The target is an antibiotic biosynthesis monooxygenase from Cobetia.

Target sequence: MIWVVATVTAKQGHGKDVFNELCAVAPTVREEDGCHAYHPCLDSERVASKDNEARPDTITVVEAWESHDALQAHRETEHMQRFRDNAGEWITDGDIRILSPAG

Starting nanobody, numbered sequentially along the chain: QVQLVESGGGLAKPGGSLRLSCVATGTLSLSDNVGWYRQAPGKDRELVAEIRFFGIKNYADSVKGRFTISRDDAKNAVYLQMSDLKSEDTAVYYCNIASKRYRGSTVERYDYWGQGTRVTVSS

The two are predicted to dock like this:
């Protein structure tokens, strides 16, 4: 099992648009073979401080996949292509961290 | 250190097709942007096509509908399928990989370039 943290940076003022598109696709992603978790997240407004100030145009997707092959298959799905078609104009930057959980 | 080797350039007639290939010596990261640029004689290097993080594709207006970029991560390869070639497509084509490395809150950006492959379109 692998965990994935994807950080998506939206064009200023478009964080909600990207978030909404991720939320729209998420139920379909959770039905994919080998998906154990798929959670689009916004920074919490309830826990705001100088050290954890909310970023309105940053979306964090926390994922768990059975294997690297399952993650690769996920990226090739038709519903993820539709997400890219719908939201790609609003996305300016991103990063993907693939994690091996301890224990 | 990433090294890029382009191939597939050559001479083509207007309306013809070519497929450019770029093979990297290291594993391509899913976070890397990969792309093709071109430089015609006497002109600045310009973006032709790219695949950004998350698979987002961008094309220069001049090549939309005629060129297709793809990547094959198993082969560490990036491709440019060129169709309906025009004399204006004559240039040296360069493969590019743009990588990011995070160091705390700082992002370091690295560009890797191939040596180029020449495409000539003439009647």

All structures and binding effects described here come from computation, not experiment.

The first trial puts asparagine in place of Ser31, in the nanobody's CDR1, and predicted binding goes up. Serine hydrogen-bonds to the target's Asp95 and to the backbone of Ile96, both on a strand. Asparagine keeps these bonds and also packs against those residues, so its larger amide probably fills the space better without sacrificing polar contact. This variant becomes the baseline.

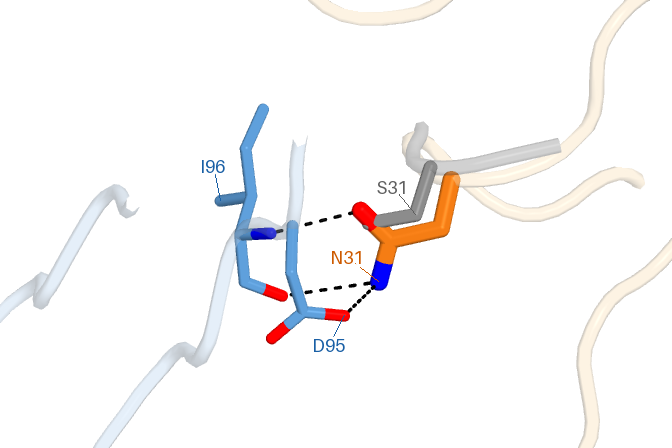
Asparagine in place of Ser31 beside the target's Asp95 and Ile96, with the old side chain gray, the new one orange and target residues blue. The close-ups each come from a single predicted structure, whose polar contacts are dashed; the text follows the consensus of the predictions, so the two can differ.

Predicted binding after phenylalanine in place of Leu30, valine in place of Ile56 and valine in place of Tyr102: reduced. Phe30 extends leucine's contacts to the target's His68, Leu71, Gln72 and Ile98. However, Val56 loses the target's Ile91, and Val102 trades a hydrogen bond with Asp95 for contact with Arg97. The cost cannot be assigned to any one mutation, and none is kept.

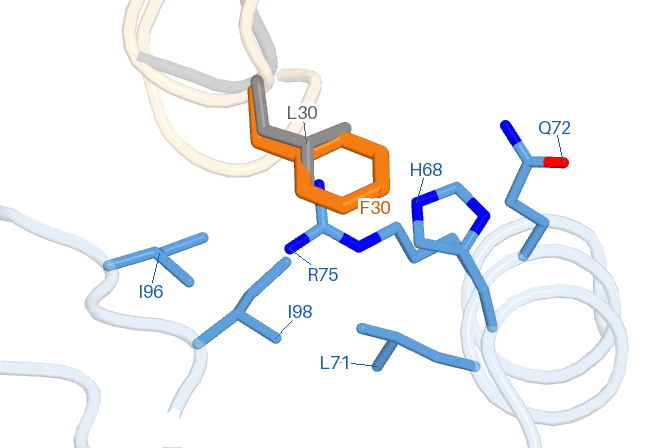
Phenylalanine in place of Leu30, with the target's His68, Leu71, Gln72, Arg75, Ile96 and Ile98.

Binding-wise, the variant with serine in place of Phe54 is predicted to be impaired. This CDR2 ring lies against the target's Val8, Ile91, Gly94 and Ile96, while its backbone hydrogen-bonds to Arg84. Serine only grazes Arg75 and Arg84, and is probably too small and polar to cover the hydrophobic patch. Phe54 stays.

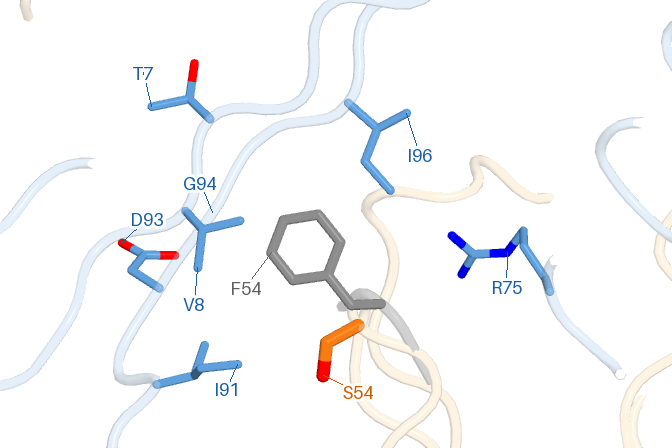
Serine in place of Phe54, near target residues including Val8, Arg75, Ile91, Gly94 and Ile96.

With threonine in place of Ile56, computed binding goes down. Isoleucine rests on the target's Gly88, in a helix, and Ile91, in a loop, whereas threonine merely brushes Arg84 and Gly88. The shorter, more polar side chain seems a poor partner for this nonpolar surface, and the baseline is unchanged.

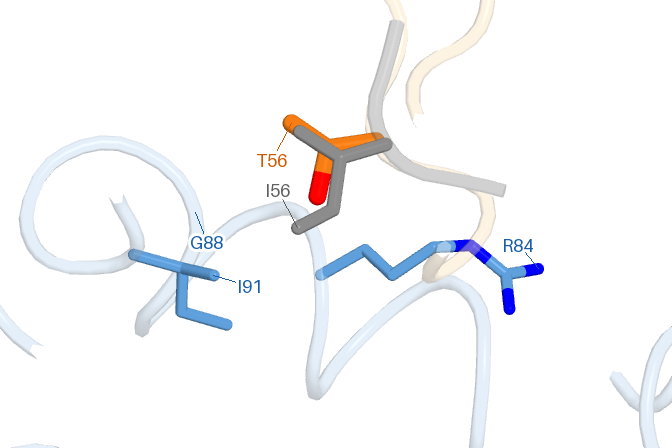
Threonine in place of Ile56, with the target's Arg84, Gly88 and Ile91.

Modelled binding after phenylalanine in place of Asn31, tyrosine in place of Arg52 and threonine in place of Phe53: sharply reduced. In the baseline, Asn31 bonds to the target's Asp95 and Ile96, Arg52 bonds to the backbone of Gly88 and Ile91, and Phe53 covers Ile91 through Gly94. The variant cannot be placed reliably on the target, so there are no new contacts to interpret. It is dropped.

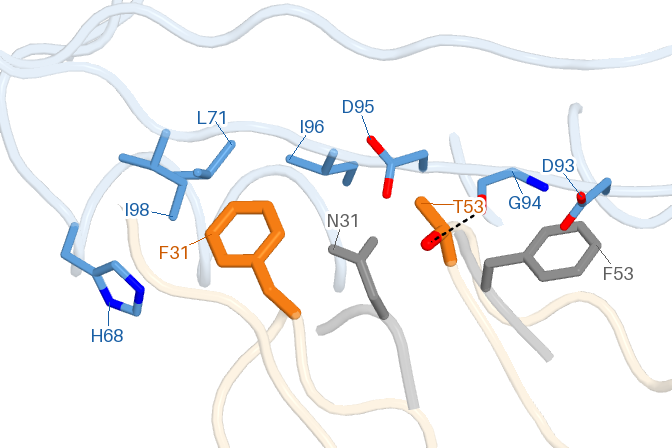
Threonine in place of Phe53 and phenylalanine in place of Asn31, with target residues including Asp93, Gly94, Asp95 and Ile96.

The variant with isoleucine in place of Phe53 is predicted to bind much better. Contact shifts along the target, from the stretch between Ile91 and Gly94 to Gly94, Asp95 and Ile96. The compact, branched side chain may sit more snugly on the strand than the ring does. The gain comes even though the nanobody's Asn31 loses its hydrogen bond to Asp95. Ile53 joins the baseline.

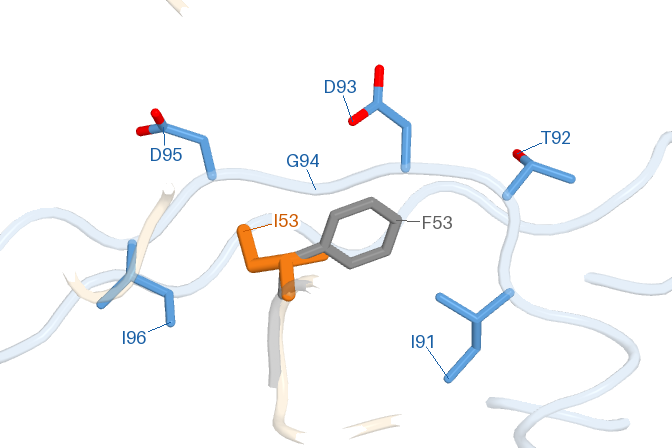
Isoleucine in place of Phe53, along the target's Ile91 through Ile96.

When leucine goes in place of Phe54, predicted binding falls steeply. Leucine still touches the target's Val8, Ile91 and Ile96 and keeps the backbone bond to Arg84, losing only Gly94. That small difference hardly explains so large a drop, although a flat ring may fit here in a way that leucine cannot. The mutation is discarded.

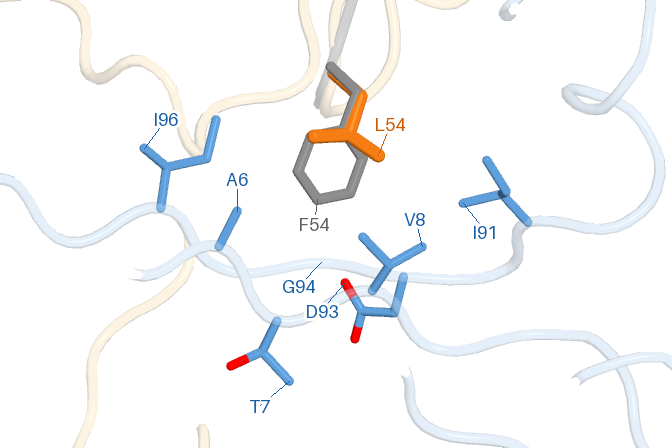
Leucine in place of Phe54, with target residues including Val8, Ile91, Gly94 and Ile96.

Computed binding after serine in place of Asn31, valine in place of Phe54 and proline in place of Gly55: greatly reduced. The mutations remove the amide beside the target's Ile96 and the ring on the hydrophobic patch, and put a rigid residue in the CDR2 backbone near the target's Arg84. Any of these could matter, but no dependable bound arrangement emerges to show which. The baseline stands.

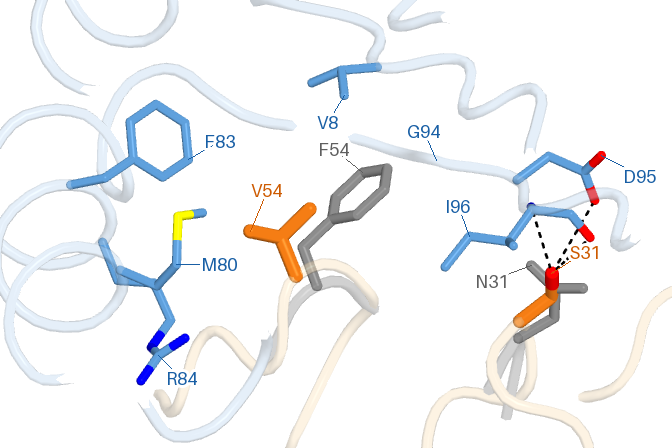
Valine in place of Phe54 and serine in place of Asn31, with target residues including Val8, Arg84, Asp95 and Ile96.

The variant with serine in place of Arg52, tryptophan in place of Gly55 and histidine in place of Lys100 is predicted to be severely impaired. Trp55 gains contact with the target's Arg75, Glu76 and Arg84, but Ser52 gives up arginine's backbone hydrogen bonds. In CDR3, His100 loses lysine's salt bridge to the target's Asp93 and its bond to the Gly94 backbone. These polar losses plausibly outweigh the added packing, and the set is not kept.

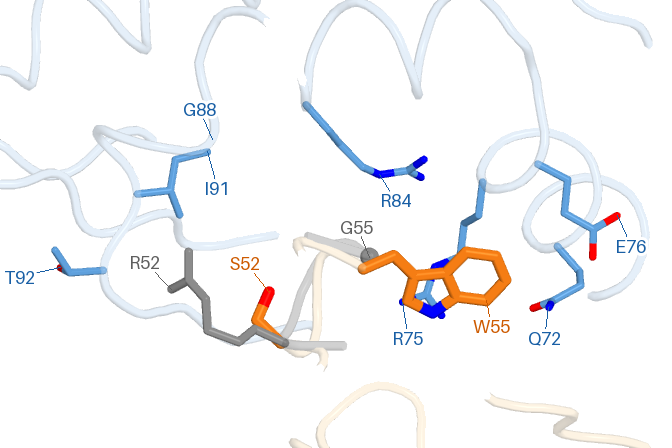
Tryptophan in place of Gly55 and serine in place of Arg52, with target residues including Arg75, Glu76, Arg84, Gly88 and Ile91.

With lysine in place of Asn31, modelled binding goes down sharply. Lysine forms a salt bridge with the target's Asp95, but loses the hydrogen bond to the Ile96 backbone and brings its positive charge close to Arg97. The nanobody's Leu30 also comes away from Ile96. The new charge pair apparently cannot pay for all this, so Asn31 remains.

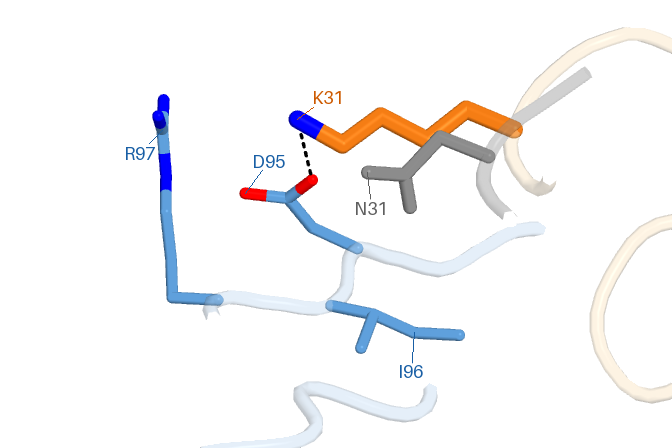
Lysine in place of Asn31, with the target's Asp95, Ile96 and Arg97.

Predicted binding after leucine in place of Gly55, isoleucine in place of Lys57 and arginine in place of Tyr102: improved. Where glycine only skims the target's Arg84, Leu55 packs against both Arg75 and Arg84. Arg102 turns a glancing contact into packing and a salt bridge with Asp95. Position 57 has no consistent contact before or after. The new packing and charge pair are both plausible contributors, but the trial cannot separate them. All three mutations enter the baseline.

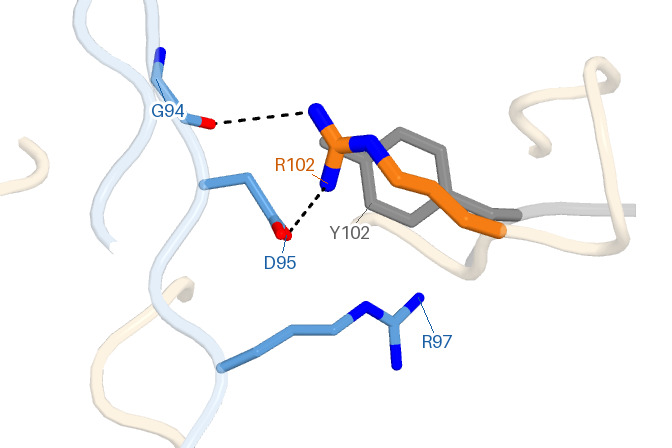
Arginine in place of Tyr102, with the target's Gly94, Asp95 and Arg97.

Binding-wise, the variant with phenylalanine in place of Asn31 is expected to be much weaker. The ring touches the target's Ile96 but cannot hydrogen-bond to its backbone, and contact with Asp95 disappears. The nanobody's Arg102 also ends up near the like charge of the target's Arg97. Bulk appears to be no substitute for the amide, which is retained.

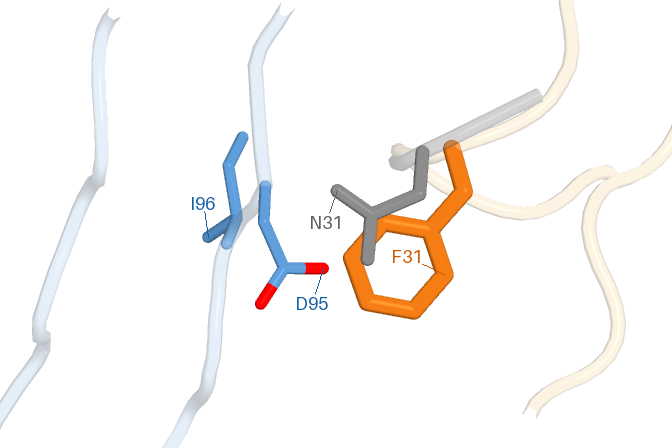
Phenylalanine in place of Asn31, with the target's Asp95 and Ile96.

Predicted binding goes down with tyrosine in place of Phe54. Tyrosine adds contact with the target's Ala6 and hydrogen bonds to the backbone of Thr7 and Asp95, but loses Ile91 and the backbone bond to Arg84. The nanobody's Arg102 again approaches the target's Arg97. Accommodating the hydroxyl may pull the ring from its preferred seat, and the baseline keeps phenylalanine.

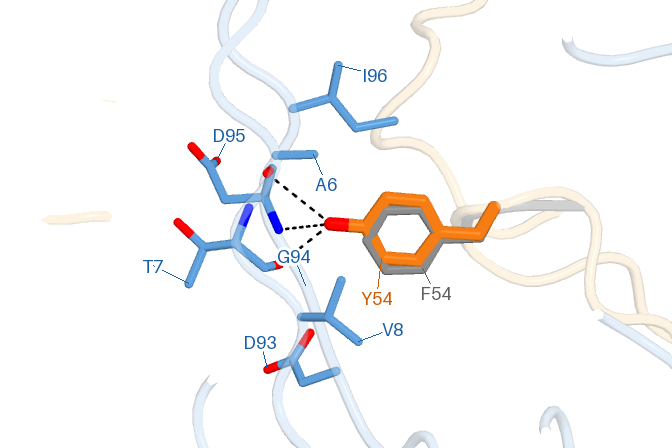
Tyrosine in place of Phe54, with target residues including Ala6, Thr7, Val8, Asp95 and Ile96.

Computed binding after aspartate in place of Arg52: reduced. Arginine hydrogen-bonds to the backbone of the target's Ile91, while the short, acidic aspartate makes no lasting contact. The salt bridge between the nanobody's Arg109 and the target's Asp93 is lost too. A long hydrogen-bond donor seems to be needed here, so Arg52 stays.

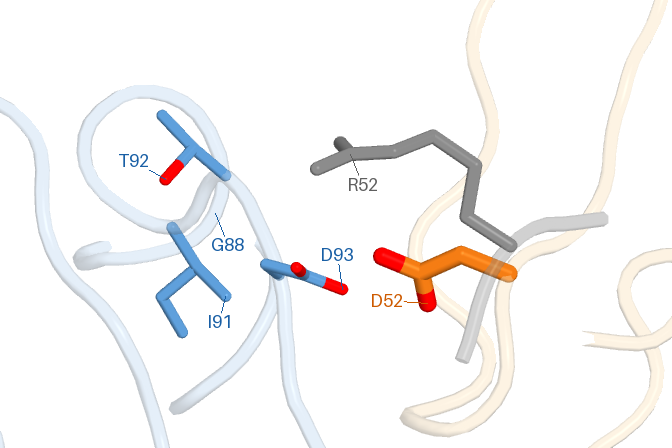
Aspartate in place of Arg52, with the target's Gly88, Ile91, Thr92 and Asp93.

The variant with tyrosine in place of Arg52 is predicted to be impaired. Despite its size and its hydroxyl, tyrosine neither keeps the bond to the target's Ile91 nor finds another steady partner, and the nanobody's Arg102 sits close to the target's Arg97. Because a neutral residue also costs binding, aspartate's charge is probably not the whole explanation at this position. The baseline holds.

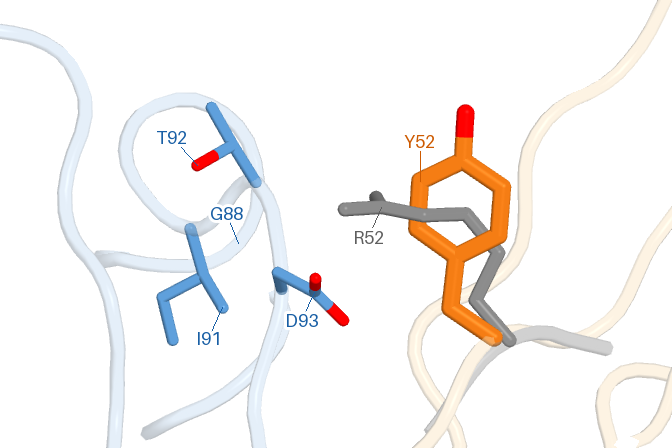
Tyrosine in place of Arg52, with the target's Gly88, Ile91, Thr92 and Asp93.

With leucine in place of Arg52, leucine in place of Ile56 and tyrosine in place of Arg102, modelled binding goes down. Leu52 loses the bond to the target's Ile91, and Leu56 keeps Arg84 and Ile91 but leaves Gly88. Tyr102 offers Asp95 a hydrogen bond instead of a salt bridge. Each could contribute to the decline, and none is carried forward.

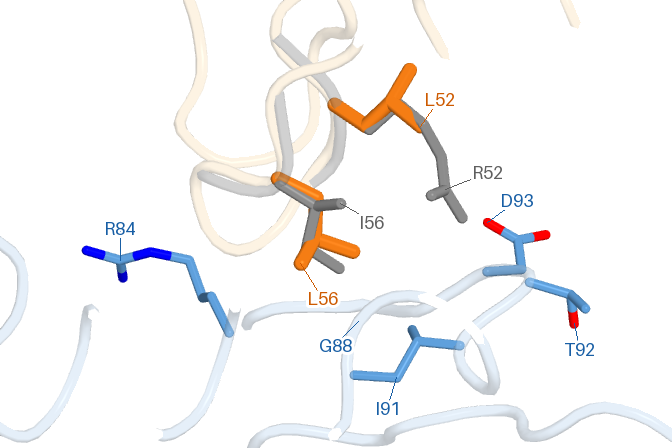
Leucine in place of Ile56 and leucine in place of Arg52, with target residues including Arg84, Gly88 and Ile91.

Predicted binding after leucine in place of Asn31: reduced. Leucine is close to asparagine in size and still packs on the target's Asp95 and Ile96, but it cannot bond to the Ile96 backbone. The nanobody's Arg102 also moves against the target's Arg97. The comparison suggests that the hydrogen bond matters as well as shape, and Asn31 is kept.

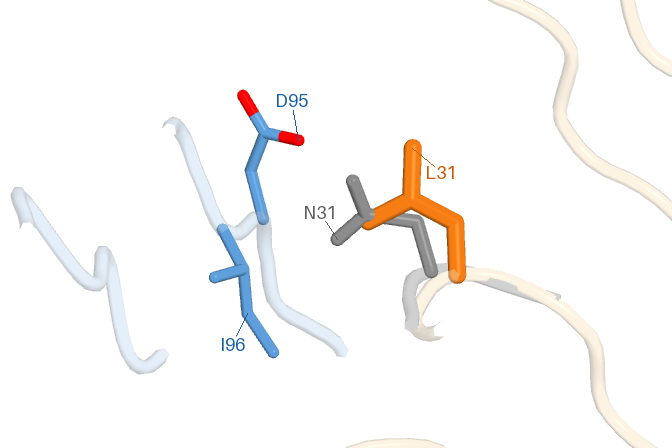
Leucine in place of Asn31, with the target's Asp95 and Ile96.

The best design overall carries Asn31, Ile53, Leu55, Ile57 and Arg102. It is predicted to bind far better than the starting nanobody, with a confidently modelled interface.

Final sequence: QVQLVESGGGLAKPGGSLRLSCVATGTLSLNDNVGWYRQAPGKDRELVAEIRIFLIINYADSVKGRFTISRDDAKNAVYLQMSDLKSEDTAVYYCNIASKRRRGSTVERYDYWGQGTRVTVSS

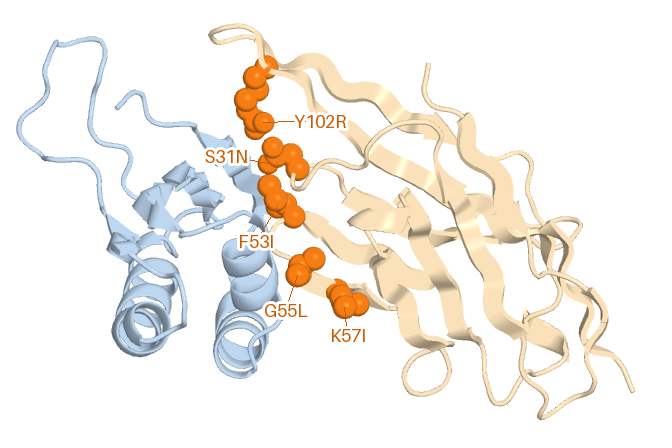
The final complex, with the target pale blue, the nanobody pale orange and the side chains that differ from the start as orange spheres.

Against this target, the predictions favor a binder that follows the stretch from Ile91 to Ile96, pairing backbone hydrogen bonds with closely fitted hydrophobic side chains. Binder position 31 does best with asparagine, which both packs and bonds to the target's Ile96 backbone, and position 52 with arginine, which reaches the Ile91 backbone. The hydrophobic center calls for isoleucine at 53, phenylalanine at 54 on the patch around the target's Val8 and Ile96, and isoleucine at 56 against Gly88 and Ile91.

Around that center, the best design sets Leu30 and Leu55 against the target's helical Arg75, with Leu55 also reaching Arg84. Its Lys100 and Arg109 pair with the target's Asp93, and its Arg102 with Asp95, although none of these choices is tested alone.

The predictions argue against lysine or nonpolar side chains at binder position 31, against giving up the arginine at 52, and against small polar residues at 54 or 56. At 54, even leucine and tyrosine fall short. Positive charge aimed at the target's Asp95 needs careful placement, because Arg97 lies close by, and new contacts tend not to help when they displace existing backbone hydrogen bonds.